User: A tryptophan sits on a helix of the target, a CdiI immunity protein domain-containing protein from Actinoplanes, at the site a nanobody is designed to cover.

Target: MDMSDLPEPLRARMAERDARSSMKVLQDFVARYLPEADGVEEMRADFLYTAGYNVSSLRQDLKAIEAVLAERPAAGVLSRLVAWEGNWVLDDPSDEGAARFLGELAQVLREVIGRAEAG

Starting nanobody: QVQLVESGGGSVQAGGSLRLSCAASGSDVSLAMMGWFRQAPGKEREGVAALITEGGITYYADSVKGRFTVSLDNAKNTVYLQMNSLKPEDTALYYCAALGPGGSNSLHRNSKRYWGQGTQVTVSA

Predicted complex (target, then binder):
């Protein structure tokens, strides 16, 4: 479906929904970075590369991680996201393990963003 | 080395049931998660159902909730997909998938993903 074929009020609501869900942003972040990286240091390198031309997207990713972790999603949500969608079955595969891992990635993002903004 | 062998596919009329199975083999295999994907002609592959082998947490696509059940026989390293109330839109090639263990909390690593060859499910109106 082409967005331009919709009535203007509906297009505005659909665009707002697409742009603003913290869970949707986090799902896209996971799909982009987790299956491709062999480890956290490779993800750090990927973030550094992105920061060279689009640090704003990393800020959105960080904000989404923080918002979702603060919400404490329903049981199974975080663990599925990291493992089934992201290819990362941790040795603690529970939601708590997934939350800690996402918190680690948030810290890496903070460091990368801070470095890019200091320039 | 992990090999995943699916069975149980076939043709059925709408409203019918099928049970898929997927046996994992390989001498030193430790699998952390097993489940099912499917791909219909002209569509992208999608996740259907999965479970974590330890503890039994399960996940389902919205389109199959209440109709499909994933389960595991730990002794046989075999995952099953019970498919009830089948619809023509469930017609697809169904793939077993499995994930090996990832890293520890102190050294996280990407999990190895394994795929079966697929088994066809055809649901006629």
């Amino acid at each position: 479906m082409d967005m331009s074929d919709l009535p203007e009020p509906l297009r505005a609501r659909m665009a707002e929904r697409d742009a603003r869900s913290s869970m949707k942003v986090l799902q896209d972040f996971v799909a982009r970075y987790l299956p491709e990286a062999d480890g956290v240091e490779e993800m750090r390198a990927d973030f550094l590369y992105t920061a060279g031309y689009n640090v704003s997207s990393l800020r959105q990713d960080l904000k989404a991680i923080e918002a979702v972790l603060a919400e404490r999603p329903a049981a199974g949500v975080l663990s599925r996201l990291v493992a089934w969608e992201g290819n990362w079955v941790l040795d603690d595969p529970s939601d708590e393990g997934a939350a800690r891992f996402l918190g680690e990635l948030a810290q890496v993002l903070r460091e990368v963003i801070g470095r890019a903004e200091a320039g | 080395q992990v090999q995943l062998v699916e069975s149980g596919g076939g043709s059925v009329q709408a409203g019918g049931s099928l049970r898929l199975s997927c046996a994992a083999s390989g001498s030193d295999v430790s699998l952390a998660m097993m489940g099912w994907f499917r791909q219909a002609p002209g569509k992208e592959r999608e996740g259907v159902a999965a479970l974590i082998t330890e503890g039994g947490i399960t996940y389902y696509a919205d389109s199959v909730k209440g109709r499909f059940t994933v389960s595991l026989d730990n002794a046989k390293n075999t995952v099953y997909l019970q498919m009830n109330s089948l619809k023509p839109e469930d017609t697809a090639l169904y793939y077993c998938a499995a994930l090996g263990p990832g890293g520890s909390n102190s050294l996280h690593r990407n999990s190895k993903r394994y795929w079966g060859q697929g088994t066809q499910v055809t649901v006629s109106a």

How should I read its mutants?

Model: All structures and binding effects here are computed, and only experiments could confirm them. Each mutant is compared with the parent, the best design so far. Changes are always in the nanobody, and numbering is sequential along each chain.

User: Does leucine in place of Ala32, in CDR1, bring about stronger binding?

Model: No, predicted binding matches the parent's, so alanine stays. It rests against the target's Val89; the mutant's pose is too uncertain to show what leucine does.

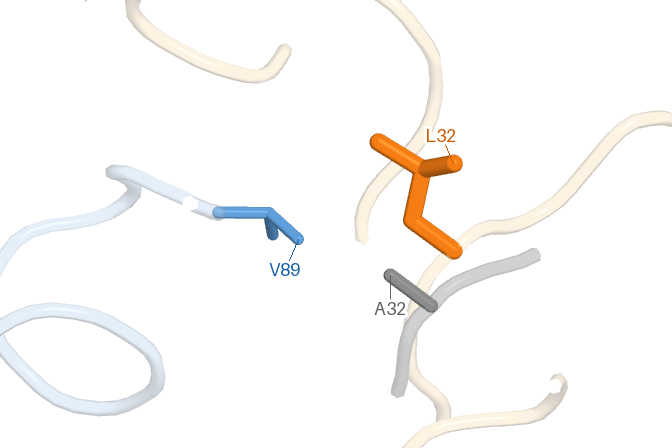
Leucine in place of Ala32 near target Val89, with the old side chain gray, the new orange and target residues blue. Throughout, dashed lines are the polar contacts of just the one model drawn; the text goes by what most predictions agree on, which may be fewer bonds.

User: Determine whether binding rises with glycine in place of Arg109 and aspartate in place of Asn110, in CDR3.

Model: No, it is predicted to fall. Arg109 only grazes the target, but Asn110 hydrogen-bonds to the target backbone at Leu34, Ala37 and Asp38. Removing a positive charge and adding a negative one near Asp38 may be unfavorable, though no reliable pose emerges.

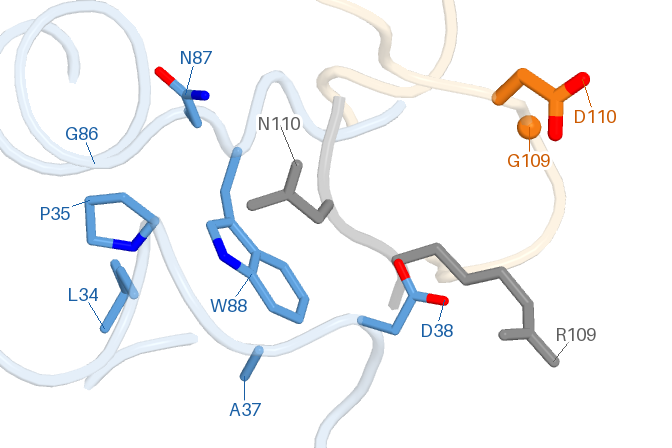
Glycine in place of Arg109 and aspartate in place of Asn110, overlaid on the parent's pose near target Asp38 and Trp88.

User: Do valines in place of Ala50, in CDR2, and Gly102, in CDR3, make the binder stickier?

Model: No, less sticky, by prediction. Ala50 lies against the target's Trp84, and Gly102 brushes its Val89. Branched side chains might fit awkwardly, but the pose is unresolved and neither change can be singled out.

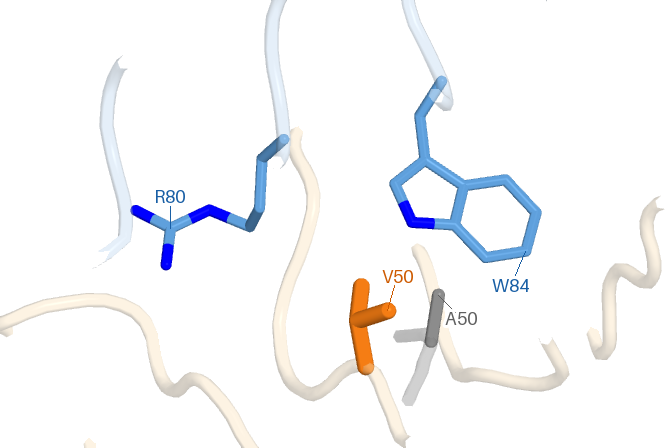
Valine in place of Ala50, near target Arg80 and Trp84.

User: Would valine in place of Leu99, in CDR3, let the mutant outcompete the parent?

Model: Plausibly not; they look evenly matched in the predictions, and leucine stays. It contacts the target's Asn87 and Val89. A shorter hydrophobic group may suffice, though its placement is uncertain.

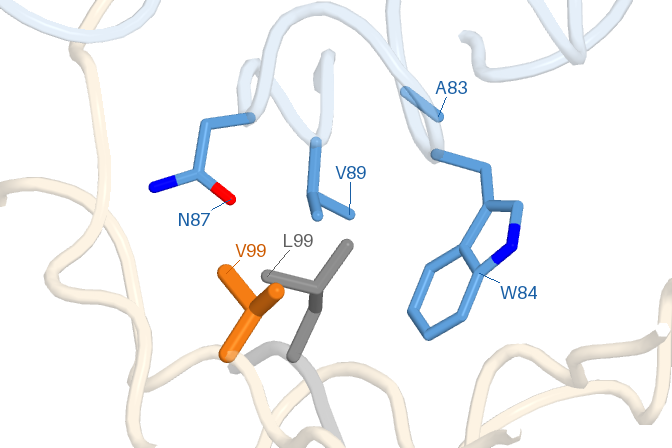
Valine in place of Leu99, near target Asn87 and Val89.

User: Does histidine in place of Gly103, in CDR3, strengthen binding?

Model: No, computed binding is about the same, and glycine stays. It skims the target's Val89 and Asp91, while histidine finds no lasting partner.

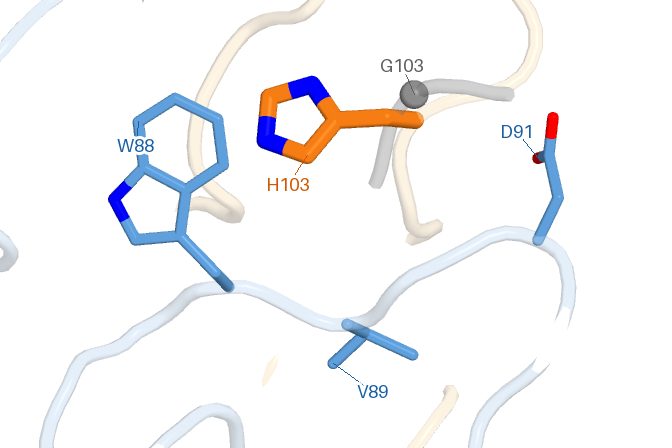
Histidine in place of Gly103, near target Val89 and Asp91.

User: Determine whether binding rises with glycine in place of Asn105 and leucine in place of His108, in CDR3.

Model: Yes, it rises in the prediction, making this the new parent. Position 105 goes from a backbone hydrogen bond with the target's Asp91 to a light touch. Leucine keeps histidine's contacts with target Trp88 and Phe101, but loses Leu90 and a hydrogen bond to Glu104. Those losses don't explain the gain; perhaps leucine suits the aromatic patch, or glycine relaxes the loop.

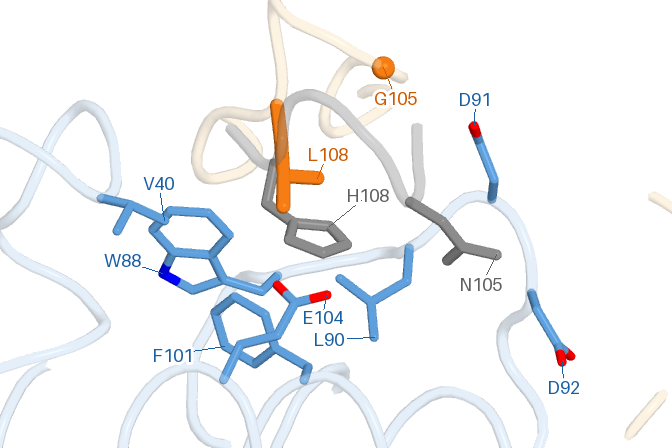
Leucine in place of His108 and glycine in place of Asn105, near target Trp88, Asp91 and Phe101.

User: Does phenylalanine in place of Met33, in CDR1, make it stickier?

Model: No, it is predicted to be far less sticky. Methionine fits against the target's Ala83, Trp84 and Val89. The mutant has no dependable pose; a rigid ring may not fit where a flexible chain does.

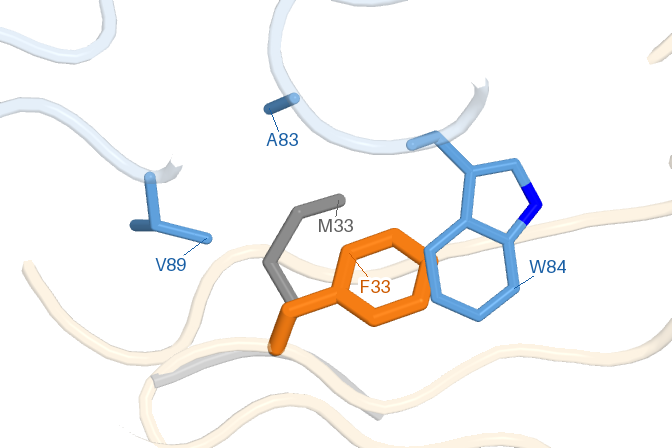
Phenylalanine in place of Met33, overlaid on the parent's pose near target Ala83, Trp84 and Val89.

User: Would a mutant with tyrosines in place of Pro101 and Ser111, in CDR3, outcompete the parent?

Model: No, the predictions have it losing by a wide margin. Pro101 has no regular target contact, while Ser111 hydrogen-bonds to the target backbone at Asn87 and Val89. Tyrosine could crowd that close approach, but no clear pose confirms this.

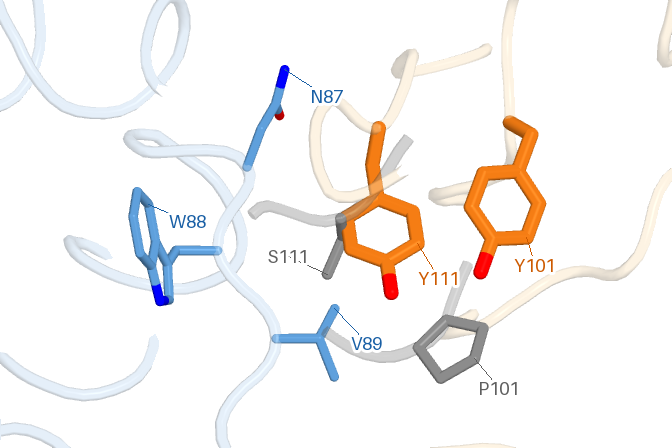
Tyrosines in place of Ser111 and Pro101, with target Asn87, Trp88 and Val89.

User: Do asparagine in place of Ser111 and valine in place of Arg113, in CDR3, bring stronger binding?

Model: No, predicted binding weakens sharply, leaving the pose undetermined. Arg113 hydrogen-bonds to the target's Asn87 and Trp84 backbone, which valine's side chain cannot do. Position 111 also grows again, so either change could be responsible.

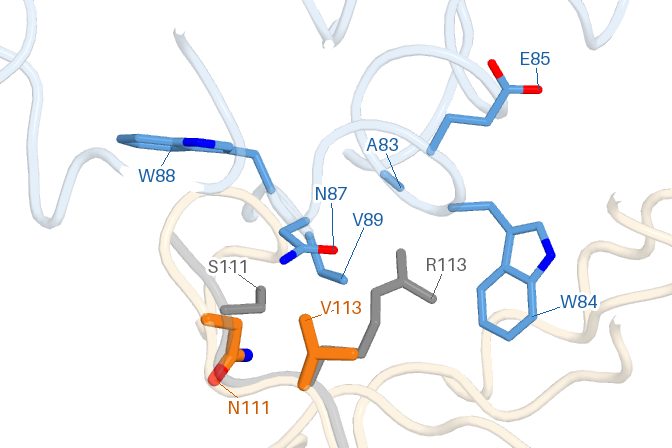
Valine in place of Arg113 and asparagine in place of Ser111, overlaid on the parent's pose near target Trp84 and Asn87.

User: Determine whether binding rises with lysine in place of Ala50.

Model: Yes, it is computed to rise, and this becomes the parent. Lysine keeps alanine's contact with the target's Trp84 and adds hydrogen bonds to that residue's backbone and to Asn87. Its long stem and polar tip, which valine lacks, seem to suit this spot. The pose shifts: binder Tyr59 gains target Ala83 and Trp84, binder Met33 trades those two for Asn87, and binder Phe37 leaves Trp84.

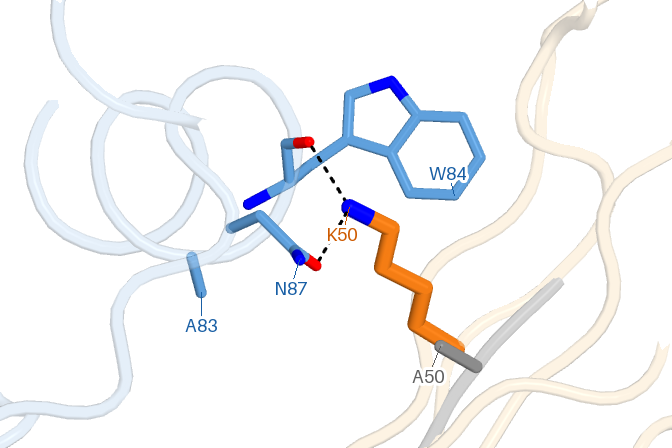
Lysine in place of Ala50, with the old binder overlaid on the new pose near target Trp84 and Asn87.

User: Do prolines in place of Ile52, in CDR2, and Ser106, in CDR3, make it stickier?

Model: No, much less sticky in the model, with no settled pose. Ile52 only brushes the target's Ala83, and Ser106 its Trp88, Phe101 and Glu104. Such light contacts explain little; proline may distort the backbone.

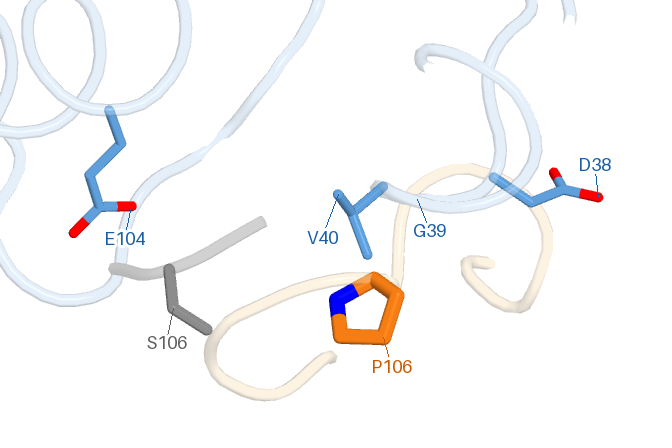
Proline in place of Ser106, overlaid on the parent's pose near target Val40 and Glu104.

User: Would tryptophan in place of Leu107 and phenylalanine in place of Asn110, in CDR3, let it outcompete the parent?

Model: No, it is expected to lose. Tryptophan gains a hydrogen bond to the target's Glu104, but gives up leucine's backbone pairing with Val40 and contacts with Phe101 and Leu105. Phenylalanine loses asparagine's hold on target Ala37, Asp38 and Trp88. Bulk apparently compensates poorly for lost backbone bonds.

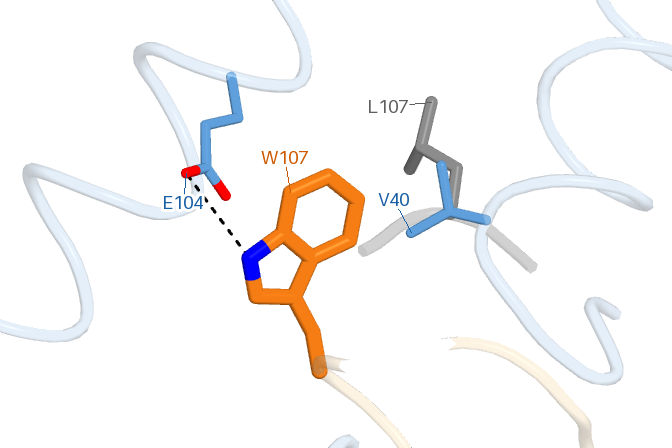
Tryptophan in place of Leu107, with the old binder overlaid on the new pose near target Val40 and Glu104.

User: Do tyrosine in place of Ile57, in CDR2, and arginine in place of Pro101 bring stronger binding?

Model: Yes, stronger binding is predicted, and both carry forward. Neither old residue steadily touches the target, nor does arginine, but tyrosine reaches its Pro93 and Ser94. Binder Ile52 also gains Pro93, while binder Tyr59 and Arg109 gain hydrogen bonds to target Ser79 and the Leu34 backbone, respectively. Aromatic rings pack well against proline, though arginine may contribute indirectly.

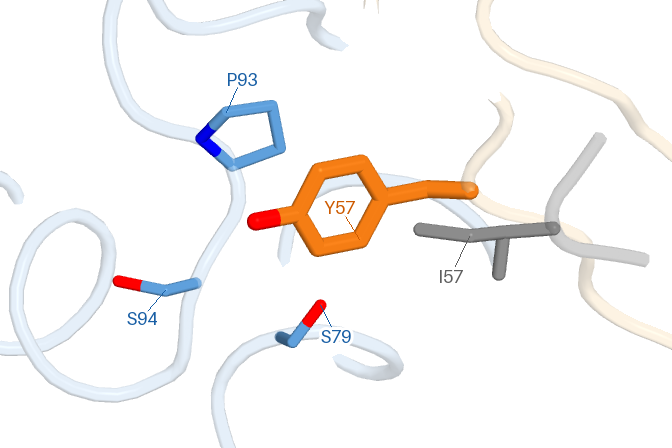
Tyrosine in place of Ile57, near target Pro93 and Ser94.

User: Determine whether binding rises with threonine in place of Asp28 and asparagine in place of Met33, in CDR1.

Model: No, predicted binding falls steeply, and the pose is unclear. Asp28 makes no steady contact, whereas Met33 lies against the target's Asn87 and Val89. Short, polar asparagine may replace that packing poorly.

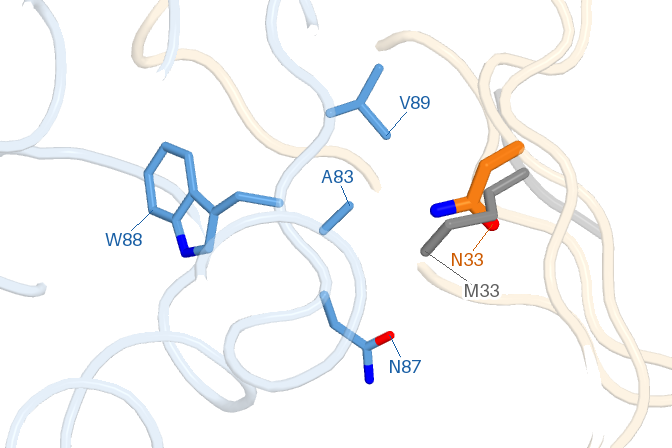
Asparagine in place of Met33, near target Asn87 and Val89.

User: Does serine in place of Val29, again with asparagine in place of Met33, make it stickier?

Model: No, far less sticky by computation, again without a trustworthy pose. Val29 has no steady target contact either, so the shared loss of methionine is the likely cause.

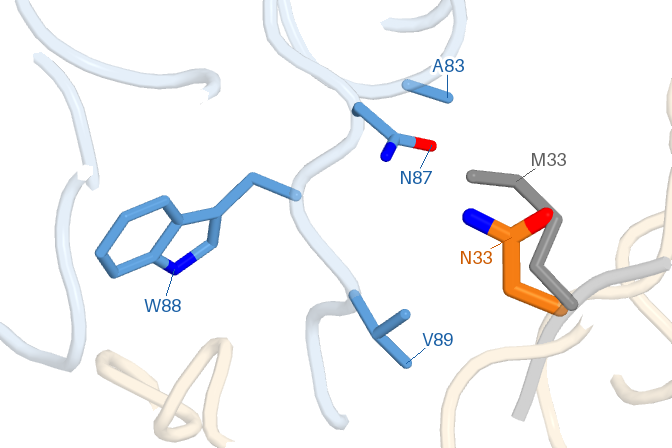
Asparagine in place of Met33, with target Ala83, Asn87 and Val89.

User: Would glycine in place of Tyr57 and serine in place of Arg109 let it outcompete the parent?

Model: No, it is predicted to lose heavily. Glycine abandons the target's Pro93 and Ser94. Arg109 now hydrogen-bonds to the target backbone at Leu34, Ala37 and Asn87 and lies against Asp38 and Trp88; serine merely grazes Asp38. Both replacements seem too short.

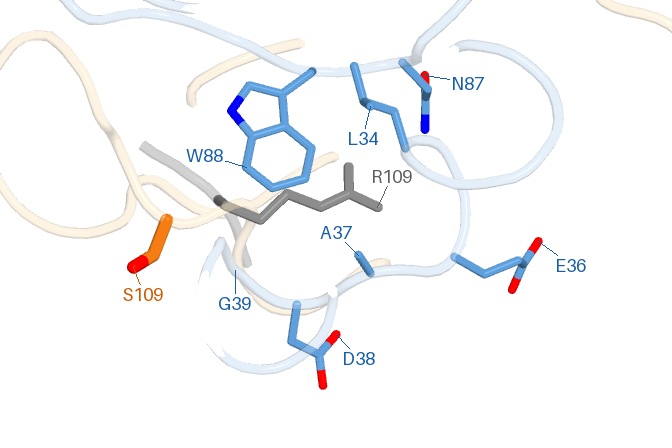
Serine in place of Arg109, near target Leu34, Asp38 and Trp88.

User: Which design comes out best?

Model: The one carrying Lys50, Tyr57, Arg101, Gly105 and Leu108. Its predicted binding is far better than the starting design's, with a moderately confident interface.

Final nanobody: QVQLVESGGGSVQAGGSLRLSCAASGSDVSLAMMGWFRQAPGKEREGVAKLITEGGYTYYADSVKGRFTVSLDNAKNTVYLQMNSLKPEDTALYYCAALGRGGSGSLLRNSKRYWGQGTQVTVSA

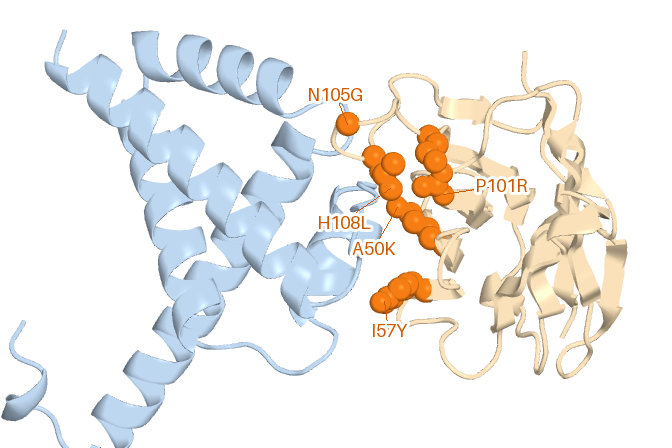
The whole final complex, with the target pale blue, the binder pale orange and changed side chains as orange spheres.

User: What does this target want from a binder?

Model: The predictions favor a long side chain with a hydrogen-bonding tip, binder Lys50, against target Trp84 and Asn87. They favor flexible, hydrophobic Met33 beside target Val89, and binder tyrosines at 57 and 59 covering target Pro93 and the helix from Ser79 to Trp84. In CDR3, Leu107 meets target Val40, while Arg109 and Arg113 hydrogen-bond to the backbone of the target's acidic loop, Arg113 also forming a salt bridge with Asp38.

They disfavor phenylalanine at binder position 33. With less certainty, because these changes come in pairs, they also discourage asparagine there, shortening Tyr57, Arg109 or Arg113, replacing Asn110, enlarging Leu107 or Ser111, and prolines at 52 and 106.